# Shaping an antibody against AseR

The target is AseR, a helix-turn-helix transcriptional repressor. Its site spans helices, strands and loops, mixing nonpolar patches with charged side chains. The binder is an antibody Fv.

Target sequence: MQPVTFFKALSDPTRLKLIIEISAHDCICVCDLIEKLEQPQPTISRHLSHLRKAGLVTSERKGTWMWYAIAPDLPQWCAETISHIELKDV

Starting design: VH: QVQLQESGPGLVKPSETLSLTCTVSGFSSIIQNLHWVRQAPGKGLEWLGVIGLGRKTDYNTPFTSRLTISVDTSKNQFSLKLSSVTAADTAVYYCARAIMGAFEHWGQGTLVTVSS VL: EIVLTQSPDFQSVTPKEKVTITCRASQSVLFMLHWYQQKPDQSPKLLIKHADELLSGIPSRFSGSGSGTDFTLTINSLEAEDAATYYCQQALKLPYTFGQGTKLEIK

Computed backbone of the complex, before any changes:
Amino acid sequence: MQPVTFFKALSDPTRLKLIIEISAHDCICVCDLIEKLEQPQPTISRHLSHLRKAGLVTSERKGTWMWYAIAPDLPQWCAETISHIELKDV
Amino acid sequence: QVQLQESGPGLVKPSETLSLTCTVSGFSSIIQNLHWVRQAPGKGLEWLGVIGLGRKTDYNTPFTSRLTISVDTSKNQFSLKLSSVTAADTAVYYCARAIMGAFEHWGQGTLVTVSS
Amino acid sequence: EIVLTQSPDFQSVTPKEKVTITCRASQSVLFMLHWYQQKPDQSPKLLIKHADELLSGIPSRFSGSGSGTDFTLTINSLEAEDAATYYCQQALKLPYTFGQGTKLEIK
Repeated sequence: MQPVTFFKALSDPTRLKLIIEISAHDCICVCDLIEKLEQPQPTISRHLSHLRKAGLVTSERKGTWMWYAIAPDLPQWCAETISHIELKDV
Repeated sequence: QVQLQESGPGLVKPSETLSLTCTVSGFSSIIQNLHWVRQAPGKGLEWLGVIGLGRKTDYNTPFTSRLTISVDTSKNQFSLKLSSVTAADTAVYYCARAIMGAFEHWGQGTLVTVSS
Repeated sequence: EIVLTQSPDFQSVTPKEKVTITCRASQSVLFMLHWYQQKPDQSPKLLIKHADELLSGIPSRFSGSGSGTDFTLTINSLEAEDAATYYCQQALKLPYTFGQGTKLEIK
């Protein structure tokens, strides 16, 4: 992962909140992310697509909902960088 | 491809600490989605705990006071320590990697016997 | 904790027969239910993830179905190599839990 790609993907308050919430679970349903962030589904889905395209998260469709997790091939330095960000600071 | 290999003593005395190491290869981030699971002889599978992003750990309730899971990224090693063991802790211990909560990669397992 | 109860505990089966194993969850796990095969002295092997997704390299005679609380693993035409213990596992909530196992033997 190029560092500029990583930091560009996280240069948004909504995407920072999303990555923090996703990182707290092995996987999480988009329905729970919508509820936790209290934002419209189209907005959440657009930001999740941005994170997925940048390689920070992975997704699978299961029934009606998409499920998200931190990308399994995310580099160690990316994972550690995310781990230092707290929700209270976003 | 992700490869996992458990190592450690096969015999531990009661009241002592069981200490195991899982060596990980083919994985770009050692500190996420790595779990310990055990299986007592002739019994089913029991989830012990996980270490995730930020070295955050979650342990199964019966083990919260006795279990420590840690990672040493310089050695690509993932460790389990279980204190105050009894014969009930005799089991095959597996390290495993989950993707979306499914255990796609397992080590071969190592038998630990607790006996005096 | 979400308890998974498998049925049956044990079944002796004839080759080429259809085998059905059930897993019932104490509360809904949505589609977050996985199936494993374990042969003697081997690690578990993931067969099916998310209730019905067959892993690459697993024979097509295996299939899974269900959602919520009731799940089924089916082996449409049993082969001798399918003699093993089968486990369901939920991944909706920590702690992850496994069913007690179903042992299949060949008659």

All structures and outcomes here are computed predictions, not measurements. Numbering runs sequentially along each chain. Binder residues are marked heavy or light, and unmarked residues are AseR's.

Initially, heavy Leu53 rests among Ile70, Ala79 and Ile82, heavy Met100 lies against the strands, and the light chain meets Glu60, Lys62 and Trp67. Each round modifies the current lead, the best design so far.

## Round 1

Q: True or false: heavy Ser29Ile + light Leu30Met binds about as well as the starting design?

A: True, as predicted, so neither replacement is kept. Light Met30 covers Trp67 as leucine does, while heavy Ile29 loses serine's faint contacts. The pose shifts, bringing heavy Ile30 against Gln76 and Glu80 but breaking heavy Arg55's salt bridge to Glu80.

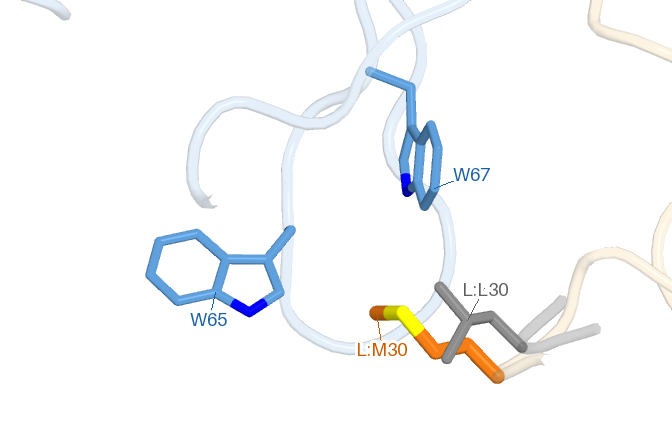
Light Leu30Met near Trp65 and Trp67, with the old side chain gray, the new one orange and target residues blue. These views use one predicted model apiece and draw its polar contacts as dashes; the discussion ignores those that don't recur across predictions.

## Round 2

Q: Does heavy Ser28Pro impair binding?

A: No, predicted binding improves, and this becomes the current lead. In CDR-H1, proline gives up serine's hydrogen bonds to the Asp73 and Leu74 backbone, but retains the packing against Asp73 and a backbone hydrogen bond with Gln76. These contacts do not explain the gain.

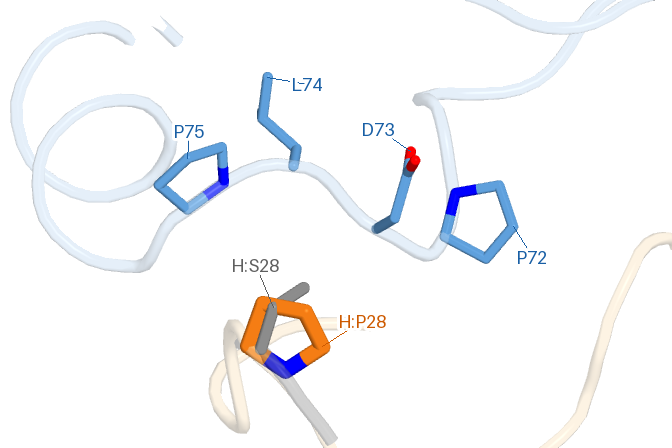
Heavy Ser28Pro beside Asp73 and Leu74.

## Round 3

Q: Is heavy Gly54Ala + heavy Arg55His predicted to strengthen or weaken binding?

A: It is predicted to weaken it greatly, and is dropped. In CDR-H2, heavy Ala54 presses closer to Ser83, but heavy His55 loses arginine's salt bridge to Glu80. CDR-H1 also loses hydrogen bonds to Gln76. Shorter, mostly neutral histidine may suit Glu80 poorly, though either replacement could be responsible.

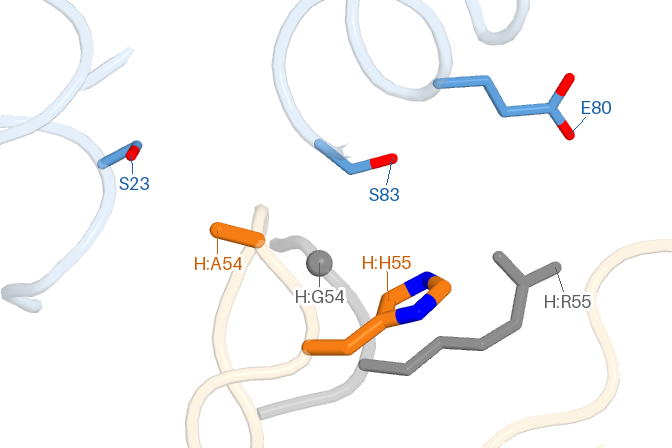
Heavy Gly54Ala + heavy Arg55His near Ser23, Glu80 and Ser83.

## Round 4

Q: Weaker or stronger: the binder with heavy Asn33Pro?

A: Weaker, by prediction, so asparagine stays. Both residues only graze Asp26, but hydrogen bonds from heavy Pro28 to Gln76 and heavy Arg97 to Pro72 disappear. Proline's constrained backbone may distort this end of CDR-H1.

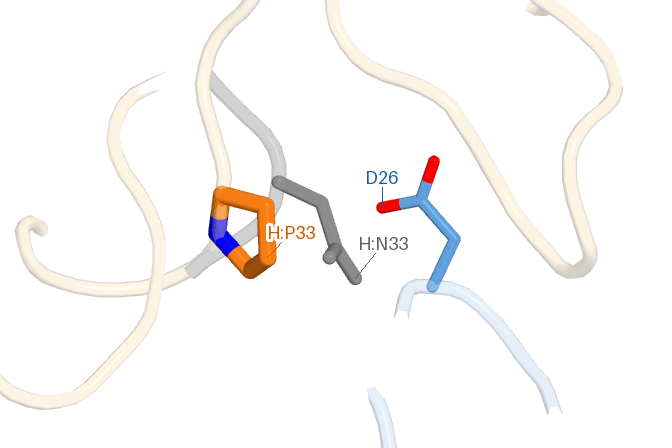
Heavy Asn33Pro beside Asp26.

## Round 5

Q: Does heavy Pro28Ala + heavy Asn33Glu make this a weaker binder?

A: Yes, it is predicted to be far weaker, and is discarded. The variant cannot be placed reliably, so its contacts are unknown. The old residues lie by Asp73 and Asp26 respectively. Glutamate might repel Asp26, but the two replacements' effects cannot be separated.

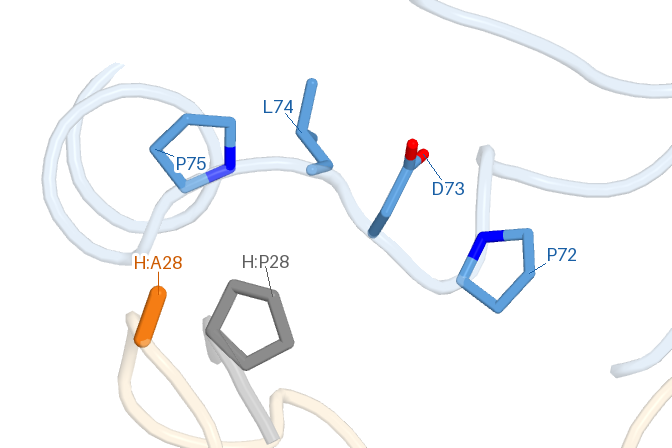
Heavy Pro28Ala, overlaid on the current lead's pose, near Asp73 and Leu74.

## Round 6

Q: True or false: heavy Pro28Ala + heavy Gly101Asp binds about as well as the current lead?

A: False; predicted binding is worse, and neither is kept. Heavy Ala28 loses proline's contacts with Asp73 and Gln76. In CDR-H3, heavy Asp101 meets Cys27, whereas glycine only skims Asp26. The lost contacts, an acid placed near Asp26, or both could account for the decline.

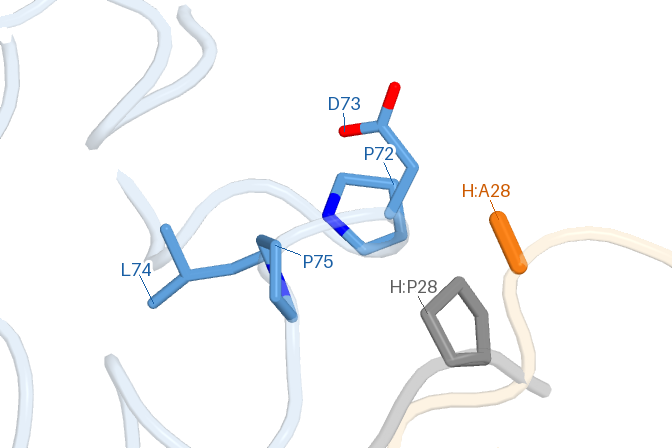
Heavy Pro28Ala beside the stretch from Pro72 to Pro75.

## Round 7

Q: Does heavy Gly52Tyr impair binding?

A: No, modelled binding improves, and tyrosine is carried forward. Glycine makes no lasting contact here in CDR-H2, while tyrosine lies against Ala24, His25 and Asp26. Its broad ring probably fills unused space, outweighing the hydrogen bonds that CDR-H1 loses with Gln76.

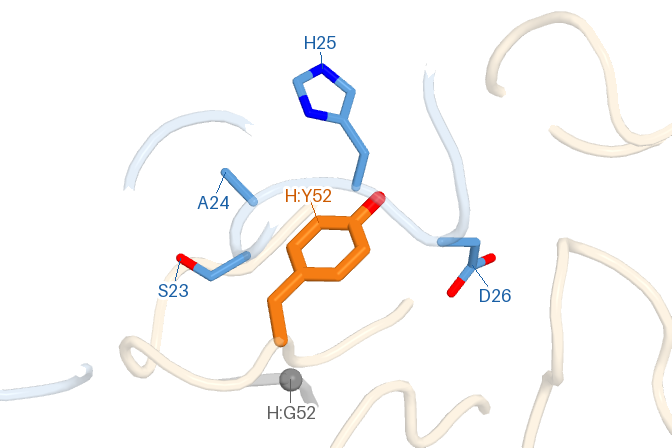
Heavy Gly52Tyr with Ala24, His25 and Asp26.

## Round 8

Q: Is heavy Ile30Leu predicted to strengthen or weaken binding?

A: Neither; predicted binding stays about level, so isoleucine remains. Leucine reaches Gln76 and Ala79, where isoleucine has no stable contact. Losses elsewhere, including heavy Gln32's hydrogen bond to Ala71, may cancel this added CDR-H1 packing.

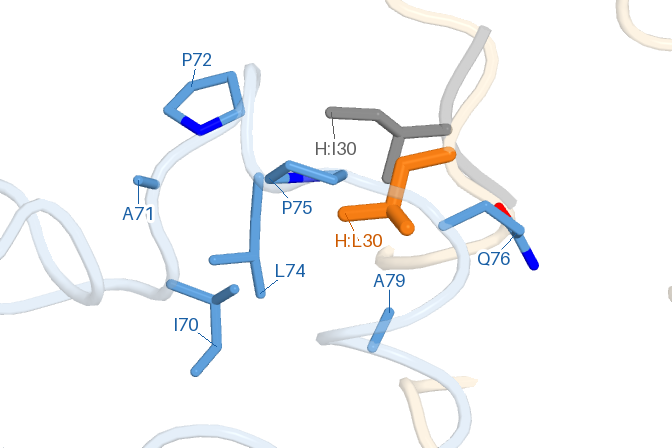
Heavy Ile30Leu near Leu74, Gln76 and Ala79.

## Round 9

Q: Does light Phe31Asp make this a weaker binder?

A: No, computed binding is about the same, and the current lead stands. In CDR-L1, a ring resting on Lys62 and Gly63 gives way to a salt bridge with Lys62. Light Glu53 loses its own bridge to that lysine, so the target may simply be swapping partners.

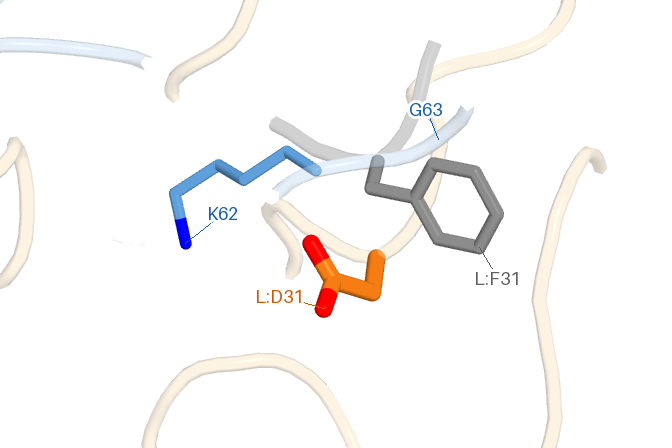
Light Phe31Asp beside Lys62 and Gly63.

## Round 10

Q: True or false: heavy Gly101Ala and the current lead bind about equally?

A: False; the variant is predicted to bind better and takes over. Like glycine, alanine only brushes Asp26 and Cys27, and light Phe31 leaves Gly63, so the contacts offer no explanation. Alanine may steady CDR-H3 without adding charge near Asp26.

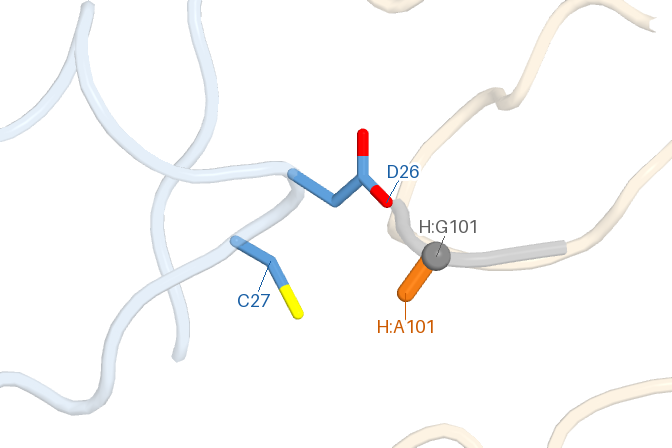
Heavy Gly101Ala beside Asp26 and Cys27.

## Round 11

Q: Does heavy Lys56Phe + heavy Ala98Lys impair binding?

A: Yes, predicted binding suffers, and both are dropped. Heavy Phe56 in CDR-H2 and heavy Lys98 in CDR-H3 turn glancing contacts into packing against Ala24 and Asp26 respectively. However, heavy Leu53 leaves Ile70 and heavy Thr73 loses a hydrogen bond to Glu80. The added bulk may unseat existing contacts.

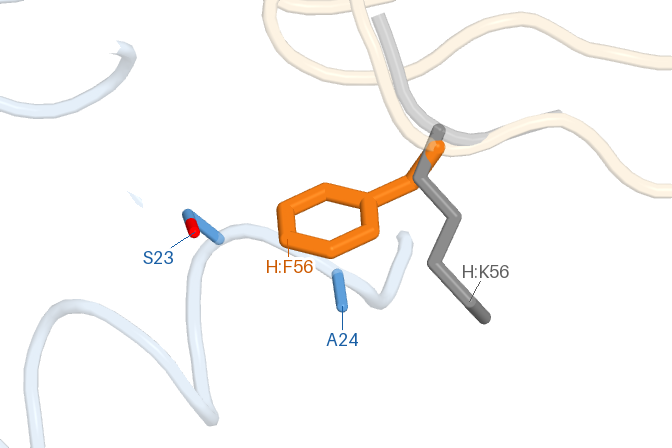
Heavy Lys56Phe near Ser23 and Ala24.

## Round 12

Q: Is heavy Pro28Glu expected to strengthen or weaken binding?

A: Neither; expected binding hardly moves, and proline stays. Glutamate keeps little of proline's contact with Asp73, which suggests that neither this packing nor the rigid ring is essential in the current lead.

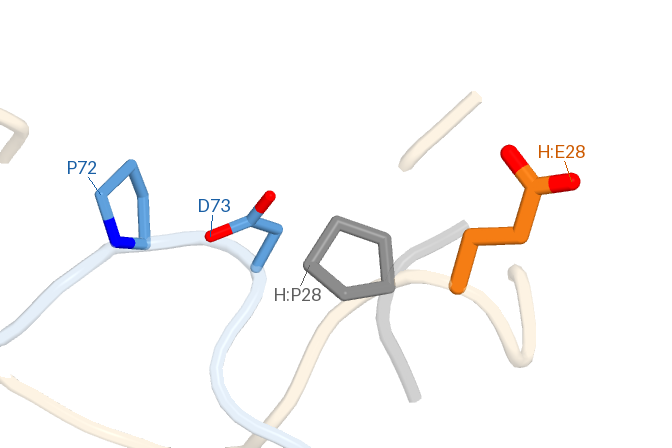
Heavy Pro28Glu near Pro72 and Asp73.

## Round 13

Q: Weaker or stronger: the binder with light Phe31Glu?

A: Neither, by prediction, so it is not adopted. Glutamate lies against Lys62 as phenylalanine does, without forming a salt bridge, and light Met32 gains contact with Trp67. An aromatic ring seems dispensable here.

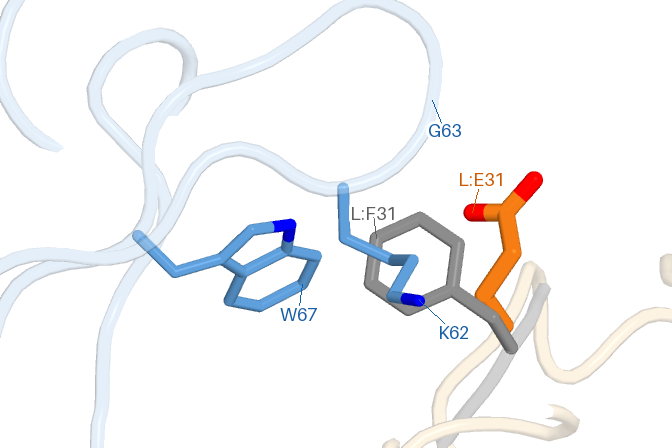
Light Phe31Glu with Lys62, Gly63 and Trp67.

## Round 14

Q: Does heavy Gly54Ser + light Phe31Asp make this a weaker binder?

A: No, it is predicted to be stronger, and both are kept. Where glycine grazes Ser83, heavy Ser54 nestles against Ser23 and Ala24, hydrogen-bonding to Ser23's backbone through both side chain and backbone. Heavy Leu53 adds another backbone bond there. Light Asp31 retains the packing against Lys62. Since that replacement alone changes little in round 9, serine is the likelier cause.

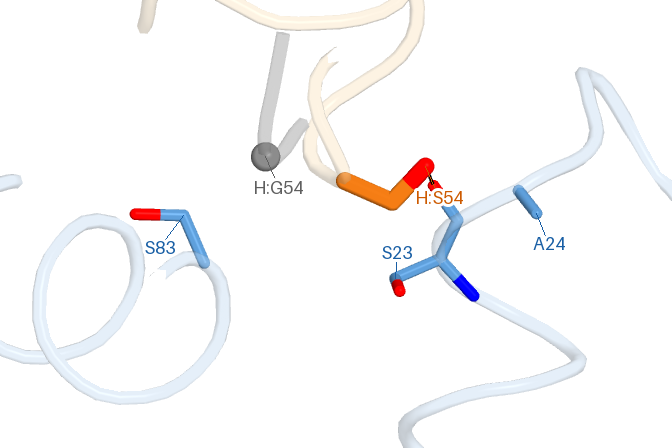
Heavy Gly54Ser with Ser23, Ala24 and Ser83.

## Round 15

Q: True or false: heavy Ile30Gly binds about as well as the current lead?

A: True, as modelled, and isoleucine stays. Glycine trades packing against Leu74 for a backbone hydrogen bond with it. Heavy Ser29 gains a bond to Pro72 while heavy Pro28 leaves Asp73, suggesting that CDR-H1 adjusts to compensate.

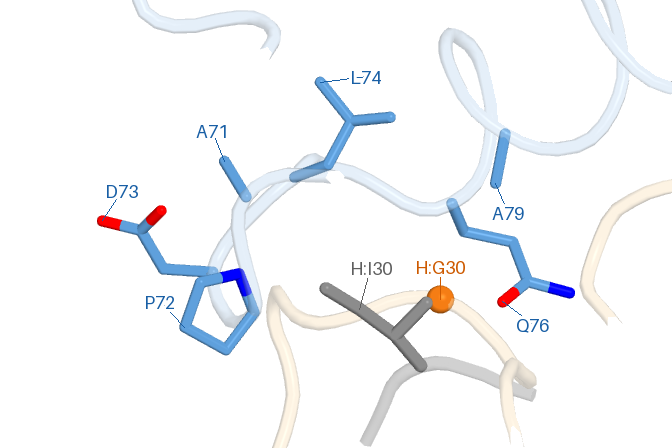
Heavy Ile30Gly near Pro72, Asp73 and Leu74.

## Round 16

Q: Does light Glu53Arg impair binding?

A: No; predicted binding is about unchanged, and the replacement is not kept. In CDR-L2, arginine turns a like-charge encounter with Glu60 into a salt bridge. That looks favorable, but the loss of heavy Thr73's hydrogen bond to Glu80 may offset it.

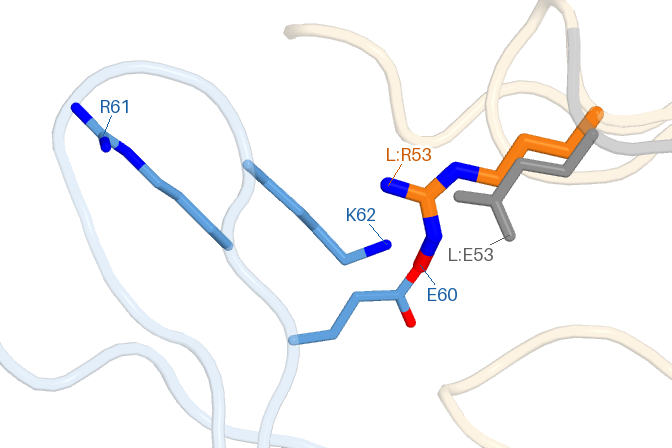
Light Glu53Arg with Glu60, Arg61 and Lys62.

## What AseR wants from a binder

The best design carries heavy Ser28Pro + heavy Gly52Tyr + heavy Gly54Ser + heavy Gly101Ala + light Phe31Asp. It is predicted to bind far better than the start, with a confidently modelled interface.

Final design: VH: QVQLQESGPGLVKPSETLSLTCTVSGFPSIIQNLHWVRQAPGKGLEWLGVIYLSRKTDYNTPFTSRLTISVDTSKNQFSLKLSSVTAADTAVYYCARAIMAAFEHWGQGTLVTVSS VL: EIVLTQSPDFQSVTPKEKVTITCRASQSVLDMLHWYQQKPDQSPKLLIKHADELLSGIPSRFSGSGSGTDFTLTINSLEAEDAATYYCQQALKLPYTFGQGTKLEIK

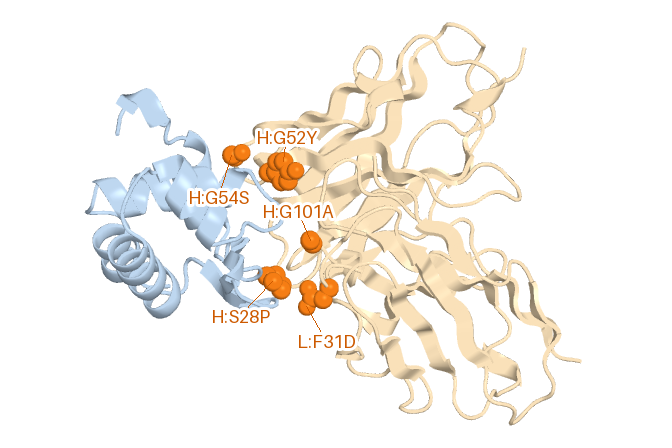
The final complex, with AseR pale blue, the binder pale orange and side chains changed from the start as orange spheres.

The predictions favor a closely fitted CDR-H2: an aromatic ring at heavy 52 against Ala24 to Asp26, a nonpolar side chain at heavy 53 among Ile70, Ala79 and Ile82, and a small hydrogen-bond donor at heavy 54 for Ser23. Around these, heavy Arg55 pairs with Glu80, heavy Met100 covers the strands, heavy His35 and light Tyr96 hydrogen-bond to Asp26, and light His50 engages Glu60 and Lys62.

They also favor small, neutral alanine at heavy 101 and proline at heavy 28, where glutamate does about as well. Heavy 30, light 31 and light 53 tolerate varied chemistry, and a new salt bridge is no guarantee of a gain. The predictions argue against proline at heavy 33. From paired replacements only, they also caution against removing heavy Arg55, placing acids near Asp26, and enlarging heavy 56 and heavy 98 together.